The binder covered a stretch of the Escherichia coli relaxosome protein TraY made up of one helix, the loop that follows it and a few nearby residues. This surface offers several lysines and arginines, exposed backbone groups and a small nonpolar patch.

Target sequence: MKRFGTRSATGKMVKLKLPVDVESLLIEASNRSGRSRSFEAVIRLKDHLHRYPKFNRAGNIYGKSLVKYLTMRLDDETNQLLIAAKNRSGWCKTDEAADRVIDHLIKFPDFYNSEIFREADKEEDITFNTL

Starting antibody Fv: VH: QVQLQQSGPRLVRPSQTLSLTCAISGDSISSEDVRWSWIRQSPSRGLEWLGRTLYHSSWRNKYAVSVESRITVNPDTSRNQFTLQLNSVTPEDTALYYCARFLLITDYAIVIDYWGQGTLVTVSS VL: QSALTQPASVSGSPGQSITISCTGTSSDDGEDNPVHWYQQHPDKAPKVLLYEVSKRPSGVSSRFSGSKSGNTASLTISGLQAEDQADYHCQSDTDSGPYVFGGGTKLTVL

Predicted structure:
């Protein structure tokens, strides 16, 4: 069933609330990757949920910055992982998603620029010592 | 067996602060997988979740948007209880107030499994 | 106004089946979250009746069943009995954090 004024579409709509400076990082990453801002956030959230299922927020990441909203469309698997994650952490779905996207942007300024870049990673037993 | 025992005044004047306490027996306020909530019920609004506290590495609070500028929910580990503080009340805050335990019963479901006895709070001059 | 819409009242005779609906009204607050049902007898606190749409806790009669189609969850009570006369509330999560309840449905057993 669909609501009037709401698209009948595959996937689950989730609002992402980001501080403006984090939104700028997302925009820059999406420009480099060629993805839309929404898809950049989705793919980073999906990766973060798989890499860090038990991620625990270190502190308040909204600060006093103005915020921007972005709508993500999640496939069923990613949506279920997000629900389980927010239930584990005790945050709401929107905050859990934001925390994870922010953490991902910090850890991976560029992400998924290609499966092609992984050719070098697969050939080498390099352990990335990141901050 | 878990029991939630409420206490606090039943009459509060407009503009004052409504304060209620929920004492927990048979469980610890810092137990994992539970949320300690306040809910109110009135004929005009039905059941309305107000806010909750929980412990997961730290105390984490969340409040309903309609009251978030006026509400505080505080845990008290030494007394194994939690409180509701609702500032600047008006007659629209007249309701039957419940404390409640929300339990994470699966990875995807949080349900209310214990309720306090309820406190009917009237806000009037 | 409630984010979940329920009929204000329903009625049925003993032995009949009745259905109570719960429809999400917000397009952006995660109406795809699981729905739970609570039964509330007069002067008592609600108690959980169904969780995750259709799952029954231990001790809840199989006469109570649930389903969901699109944005509407349904509670069905078969073999209606006098003690089923109560208020029934649906409840869900929202993406932004508040838990939401339906307005409640008063069931009258005739």
């Amino acid at each position: 069933m669909k609501r009037f004024g709401t698209r009948s579409a595959t996937g689950k709509m989730v609002k992402l609330k980001l501080p403006v400076d984090v939104e700028s990082l997302l925009i820059e990453a999406s420009n480099r990757s060629g993805r839309s801002r929404s898809f950049e956030a989705v793919i980073r959230l999906k990766d973060h949920l798989h890499r860090y299922p038990k991620f625990n927020r270190a502190g308040n990441i909204y600060g006093k910055s103005l915020v921007k909203y972005l709508t993500m469309r999640l496939d069923d698997e990613t949506n279920q992982l997000l629900i389980a994650a927010k239930n584990r952490s005790g945050w709401c779905k929107t905050d859990e998603a934001a925390d994870r996207v922010i953490d991902h942007l910090i850890k991976f300024p560029d992400f998924y620029n290609s499966e092609i870049f992984r050719e070098a990673d697969k050939e080498e037993d390099i352990t990335f010592n990141t901050l | 067996q878990v029991q939630l025992q409420q206490s606090g005044p039943r009459l509060v004047r407009p503009s004052q602060t409504l304060s209620l306490t929920c004492a927990i027996s048979g469980d610890s306020i810092s137990s994992e997988d539970v949320r300690w909530s306040w809910i109110r019920q009135s004929p005009s609004r039905g059941l309305e979740w107000l806010g909750r506290t929980l412990y997961h590495s730290s105390w984490r609070n969340k409040y309903a948007v309609s009251v978030e500028s006026r509400i505080t929910v505080n845990p008290d580990t030494s007394r194994n209880q939690f409180t509701l503080q609702l500032n600047s009340v008006t007659p629209e805050d007249t309701a039957l107030y419940y404390c409640a335990r929300f339990l994470l019963i699966t990875d995807y479901a949080i349900v209310i499994d214990y309720w306090g006895q309820g406190t009917l709070v009237t806000v009037s001059s | 106004q409630s984010a979940l819409t329920q009929p204000a009242s329903v009625s049925g005779s003993p032995g009949q089946s009745i259905t109570i609906s719960c429809t999400g009204t917000s397009s952006d607050d995660g109406e795809d979250n699981p729905v739970h049902w609570y039964q509330q007898h007069p002067d008592k606190a609600p108690k959980v009746l169904l969780y995750e749409v259709s799952k029954r806790p231990s001790g809840v009669s199989s006469r109570f069943s649930g389903s969901k189609s699109g944005n509407t969850a349904s509670l069905t009570i078969s073999g209606l009995q006098a003690e089923d006369q109560a208020d029934y509330h649906c409840q869900s999560d929202t993406d932004s954090g508040p838990y939401v309840f339906g307005g409640g449905t008063k069931l009258t057993v005739l």

Residues are numbered sequentially along each chain. Binder residues are marked heavy or light, and all others belong to TraY. None of these binders was made or tested, so every structure and binding effect is a prediction.

## Round 1

The first replacements were heavy R52V + light S26D + light D32A. Heavy Arg52 had hydrogen-bonded to the Gly90 backbone, light Asp32 had touched Lys12 and hydrogen-bonded to Asn79, and light Ser26 had no lasting contact. The design ranked far lower than the start. No reliable pose emerged; losing two polar anchors may explain this, but the replacements could not be judged separately.

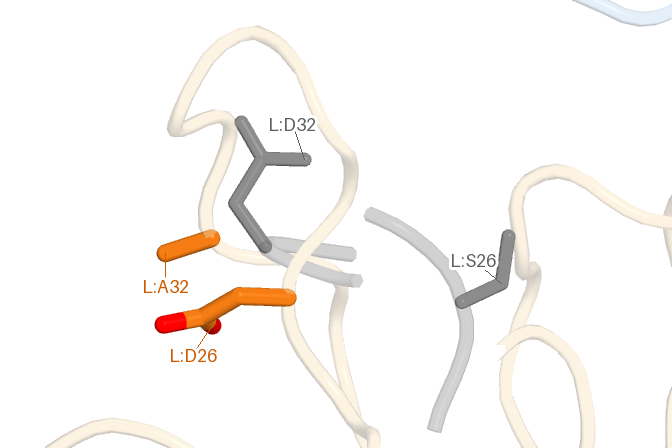
Light D32A + light S26D, old binder overlaid on the new pose, with no target residue near enough to draw (old side chains are gray, new ones orange and target residues, where present, blue). Each close-up shows one of several predicted models, with close polar atoms joined by dashes; only those that persist from model to model count as bonds in the text.

## Round 2

Heavy L104Y + light S96F replaced a leucine resting on Asn87 and a serine grazing Cys92 and Thr94. Computed binding went down sharply. The binder could not be placed with confidence, perhaps because one of the new rings did not fit.

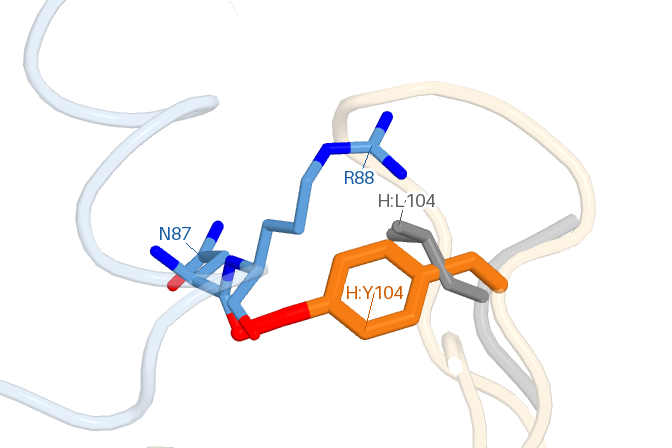
Heavy L104Y beside Asn87 and Arg88, old binder overlaid on the new pose.

## Round 3

Heavy H56Y enlarged a ring that lay against Ser89. This design was predicted to bind worse. The tyrosine also reached Lys54 and Arg88, but the pose shifted, costing contacts with Asn56, Ala84 and Gly90. New salt bridges elsewhere apparently did not compensate.

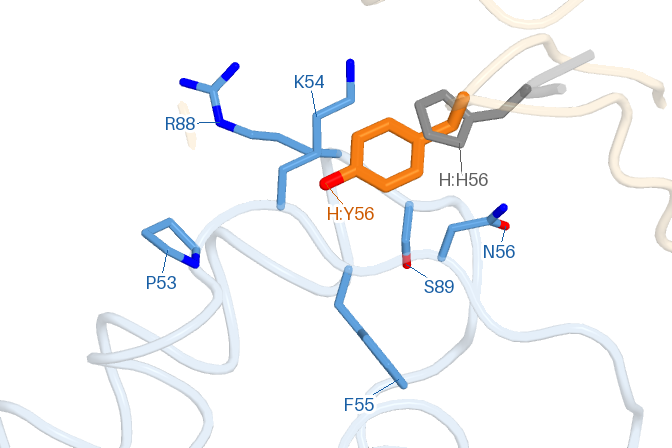
Heavy H56Y with Lys54, Asn56, Arg88 and Ser89.

## Round 4

In heavy A109G + light N33Y, the alanine had only brushed Asn87, and the asparagine Ile83 and Lys93. The ranking hardly moved, and the start was retained. Light Tyr33 settled against Ile83 and Lys86, while heavy Tyr108 left Ala84 and heavy Ile110 left Asn87, so gains and losses may have cancelled.

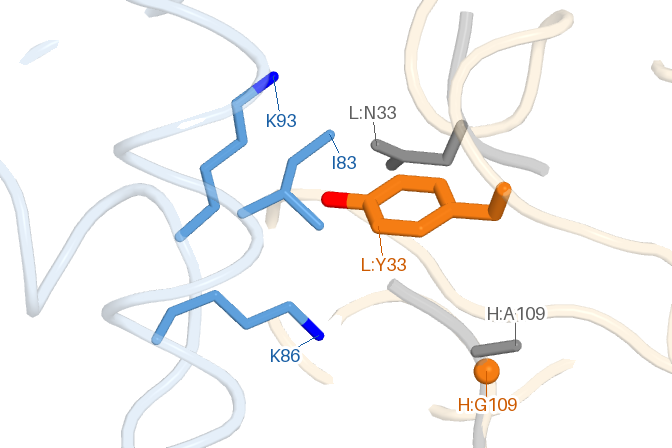
Heavy A109G + light N33Y with Ile83, Lys86 and Lys93.

## Round 5

Heavy Y108F removed the hydroxyl from a ring covering Gln80, Ile83 and Ala84. Computed binding stayed level, and the replacement was not kept. Phenylalanine covered the same patch, suggesting that the ring did the work.

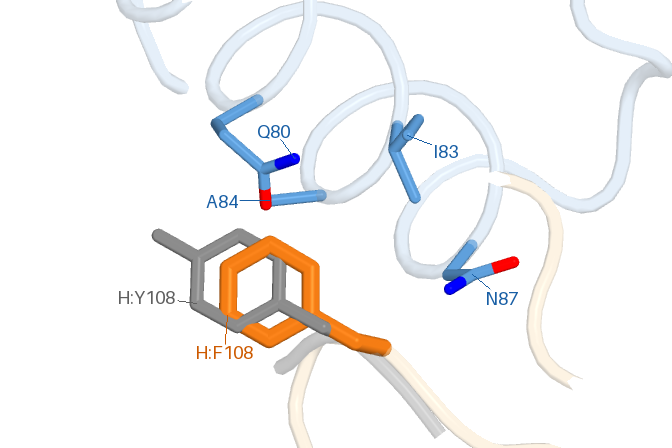
Heavy Y108F against Gln80, Ile83 and Ala84.

## Round 6

Heavy S57Y + light E31D changed a serine hydrogen-bonded to Asn56 and a glutamate with no regular partner. The modelled interaction was about as strong as before, leaving the start in place. Heavy Tyr57 lay on Phe55 and Asn56, and light Asp31 bonded to Asn79 and Lys93. The pose shifted, however, and heavy Arg60 lost its hydrogen bond to Asn56, one of several losses that probably offset these gains.

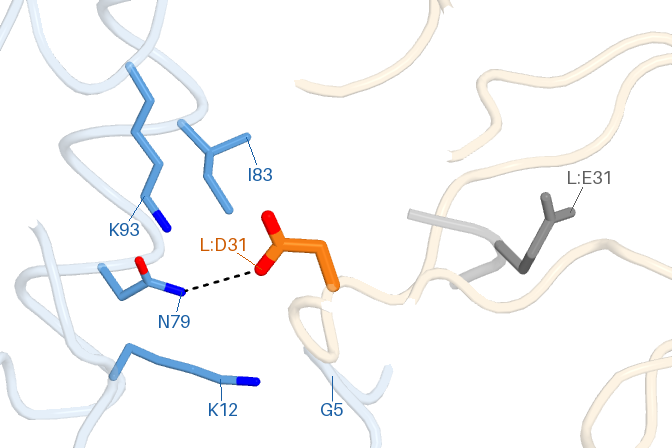
Light E31D near Lys12, Asn79 and Lys93, old binder overlaid on the new pose.

## Round 7

Heavy L104R exchanged the leucine on Asn87 for a longer, charged side chain. The design was predicted to bind better and became the best design so far. Heavy Arg104 lay along both Asn87 and Arg88, and heavy Asp107 gained contact with Ala84. Since two arginines carry the same charge, the benefit more likely came from reach and flexible packing than from attraction to Arg88.

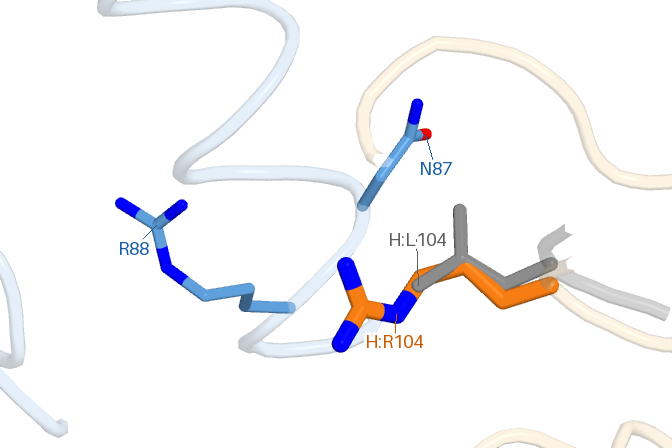
Heavy L104R beside Asn87 and Arg88.

## Round 8

With heavy Arg104 in place, heavy Y108F again altered the ring over Gln80, Ile83 and Ala84. It ranked about the same and was set aside. The ring's contacts were preserved, and the light chain picked up hydrogen bonds to Lys12 and Asn79. The hydroxyl again seemed dispensable.

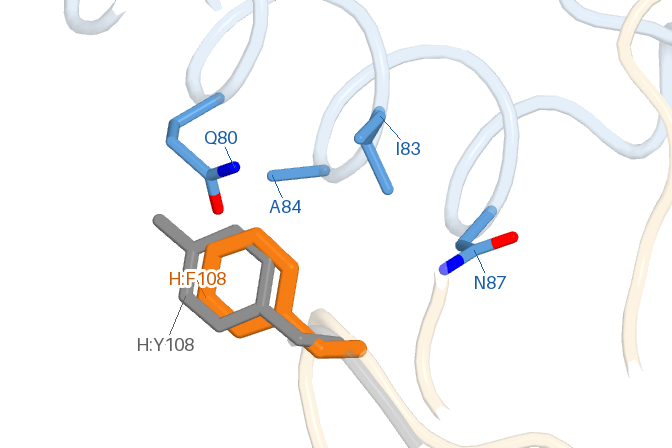
Heavy Y108F with Gln80, Ile83, Ala84 and Asn87.

## Round 9

Heavy Y108F + light N33Y combined that ring change with replacement of an asparagine skimming Ile83. Computed binding went up slightly, and both were carried forward. Heavy Phe108 held its patch, light Tyr33 pressed on Ile83, and light Asp32 gained bonds to Asn79 and Lys93. Comparison with round 8 pointed to light Tyr33, plausibly through better burial of Ile83, although it had brought no net gain in round 4.

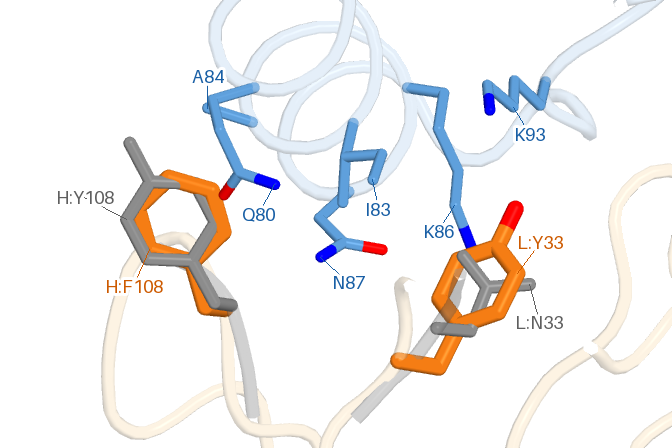
Heavy Y108F + light N33Y around Gln80, Ile83, Ala84 and Lys86.

## Round 10

Next came heavy R104H + heavy F108E + light D32N. The arginine had touched Asn87 and Arg88, the phenylalanine had covered the Ile83 patch, and the aspartate had bonded to Lys12, Lys93 and Asn79. By the model, this design was far less likely to bind. It had no dependable pose. Placing a charge on a nonpolar patch, removing salt bridges and shortening the arginine could each have contributed.

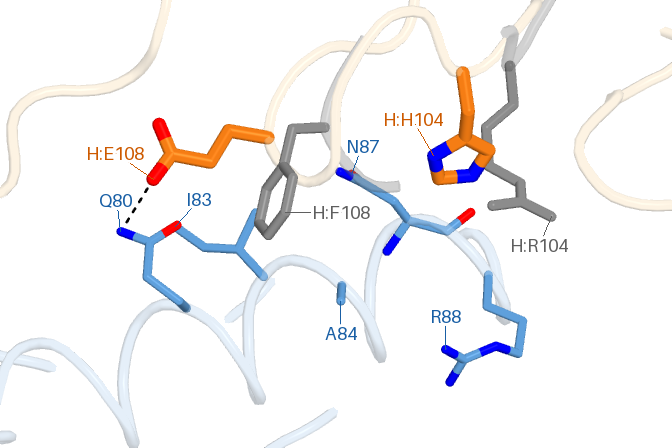
Heavy R104H + heavy F108E with Ile83, Ala84, Asn87 and Arg88.

## Round 11

Light S96F, now alone, replaced the serine at the edge of Cys92 and Thr94. Predicted binding was essentially unchanged, and the serine stayed. The phenylalanine met Lys15 and Thr94 without evident benefit. Its tolerance here made heavy L104Y the likelier cause of the drop in round 2, though the background differed.

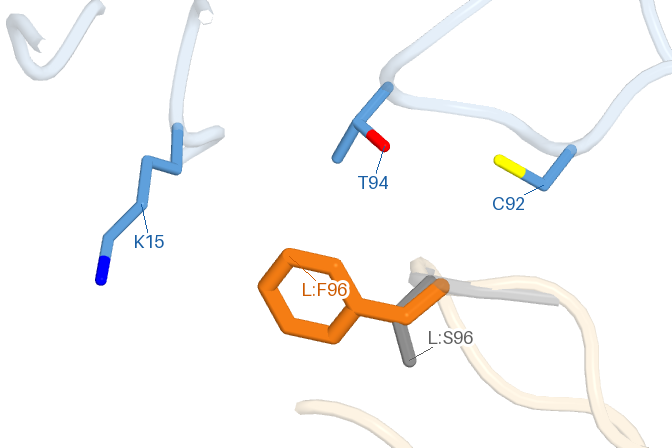
Light S96F near Lys15, Cys92 and Thr94.

## Round 12

Heavy L54Y + heavy H56Y replaced residues lying on Gly90 and Ser89, respectively. The pair ranked level with the best design so far and was not adopted. Heavy Tyr54 hydrogen-bonded to the backbone of Ser89 and Gly90, and heavy Tyr56 covered Arg88 and Ser89. Losses elsewhere, including light Tyr33's contact with Ile83, may have balanced this.

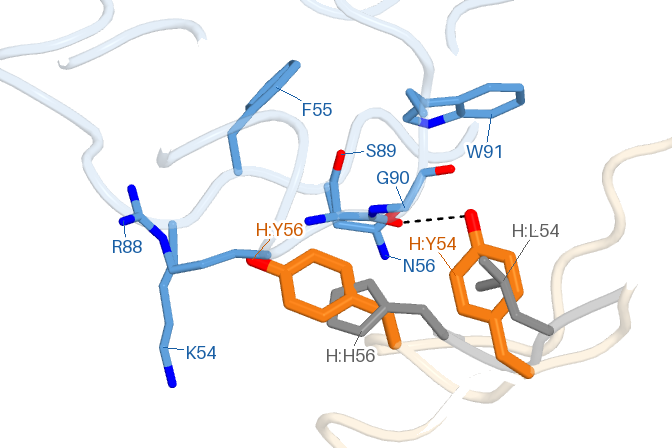
Heavy L54Y + heavy H56Y with Asn56, Arg88, Ser89 and Gly90.

## Round 13

Heavy R35H + heavy H56L + light S27D changed an arginine hydrogen-bonded to the Asn87 backbone, the histidine on Ser89 and a serine just reaching Lys12. The modelled interaction got weaker. Heavy Leu56 touched Arg88 and Ser89, light Asp27 found no stable partner, and heavy His35 only grazed Asn87 and Gly90. The missing backbone bond was a plausible cause, as was a lost salt bridge between heavy Asp107 and Arg88.

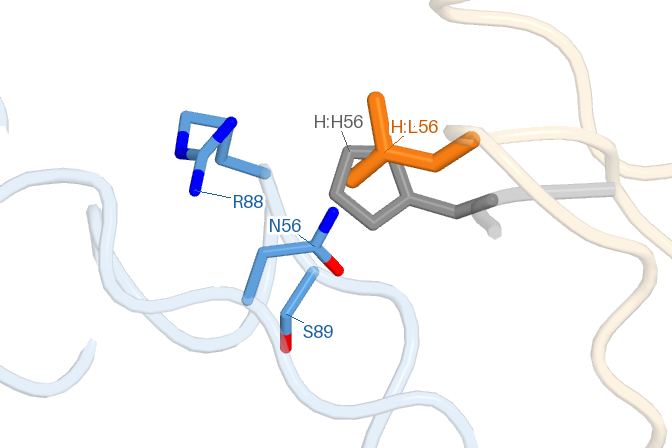
Heavy H56L near Asn56, Arg88 and Ser89.

## Round 14

In heavy R60Q + light D95L, the arginine had hydrogen-bonded to Asn56 and the Ser89 backbone while lying on Trp91. The aspartate had formed salt bridges with Lys12 and Lys93 and paired its backbone with that of Lys93 and Thr94. Computed binding went down steeply. No trustworthy pose remained, suggesting that at least one of these polar networks was needed.

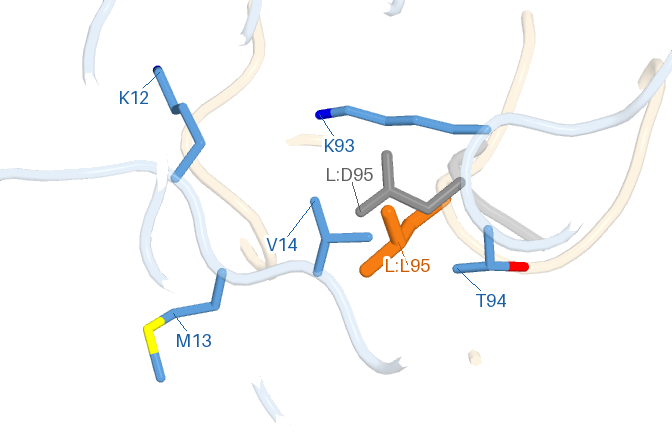
Light D95L with Lys12, Lys93 and Thr94.

## Round 15

Heavy L54Y + heavy H56Y + light P98K revisited the residues on Gly90 and Ser89 and changed a proline with no persistent target contact. The design ranked slightly higher, and all three were kept. In a shifted pose, heavy Tyr54 hydrogen-bonded to the Arg88 backbone, heavy Tyr56 lay on Arg88 and Ser89, and the backbone of light Thr94 bonded to Lys86. Light Lys98, the only difference from round 12, had no steady partner either, so it may have acted by reshaping its loop.

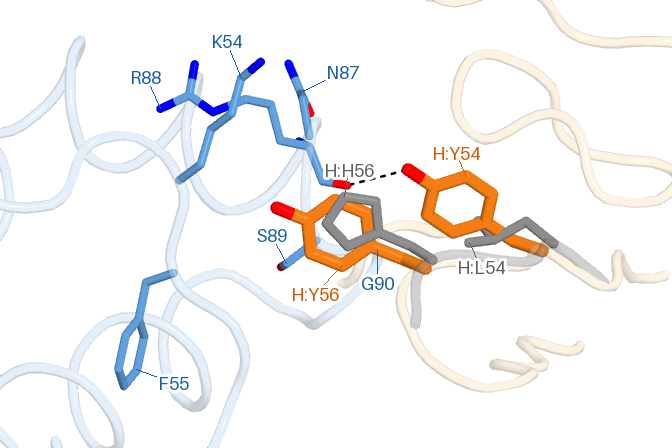
Heavy L54Y + heavy H56Y near Arg88, Ser89 and Gly90, old binder overlaid on the new pose.

## Round 16

Heavy A109G trimmed an alanine that no longer made consistent contact with TraY. The result was predicted to bind worse. Glycine made no such contact either, but the pose moved and heavy Arg104 came away from Arg88. Added flexibility may have loosened the loop, a cost that light Tyr33 could have masked in round 4.

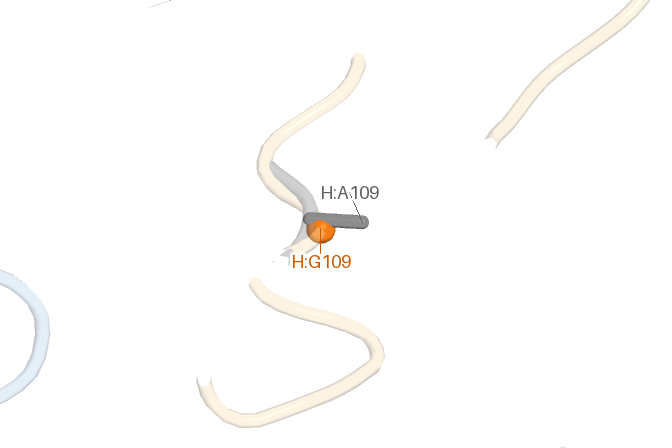
Heavy A109G, old binder overlaid on the new pose, with no target residue near enough to draw.

## The resulting design

The best design overall came from round 15 and carried heavy L54Y + H56Y + L104R + Y108F and light N33Y + P98K. It ranked far higher than the start, with a moderately confident predicted interface.

Final sequence: VH: QVQLQQSGPRLVRPSQTLSLTCAISGDSISSEDVRWSWIRQSPSRGLEWLGRTYYYSSWRNKYAVSVESRITVNPDTSRNQFTLQLNSVTPEDTALYYCARFLRITDFAIVIDYWGQGTLVTVSS VL: QSALTQPASVSGSPGQSITISCTGTSSDDGEDYPVHWYQQHPDKAPKVLLYEVSKRPSGVSSRFSGSKSGNTASLTISGLQAEDQADYHCQSDTDSGKYVFGGGTKLTVL

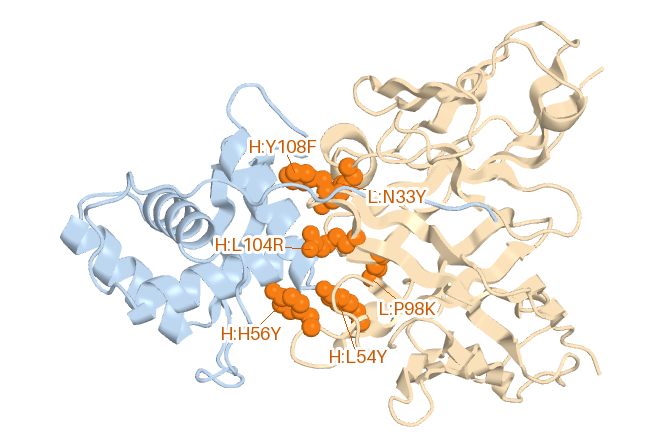
The final complex, with TraY pale blue, the binder pale orange and side chains that differ from the start as orange spheres.

Along the TraY helix, the predictions favored aromatic rings around Ile83, with tyrosine or phenylalanine at heavy 108 and, more weakly, tyrosine at light 33. They also favored a long, flexible arginine at heavy 104 against Arg88. Tyrosines at heavy 54 and 56 gave a small gain only alongside light Lys98.

The polar side of the modelled interface rested on arginines at heavy 35, 52 and 60, which bonded to the backbone of Asn87, Gly90 and Ser89. Aspartates at light 28, 32, 93 and 95 and heavy 107 met the positive charges of Lys12, Lys86, Lys93 and Arg88.

The predictions argued against glycine at heavy 109 and against tyrosine at heavy 56 on its own. Less certainly, because these came in combinations, they disfavored rings at heavy 104, a charge at heavy 108, and giving up the backbone-binding arginines or the aspartates at light 32 and 95.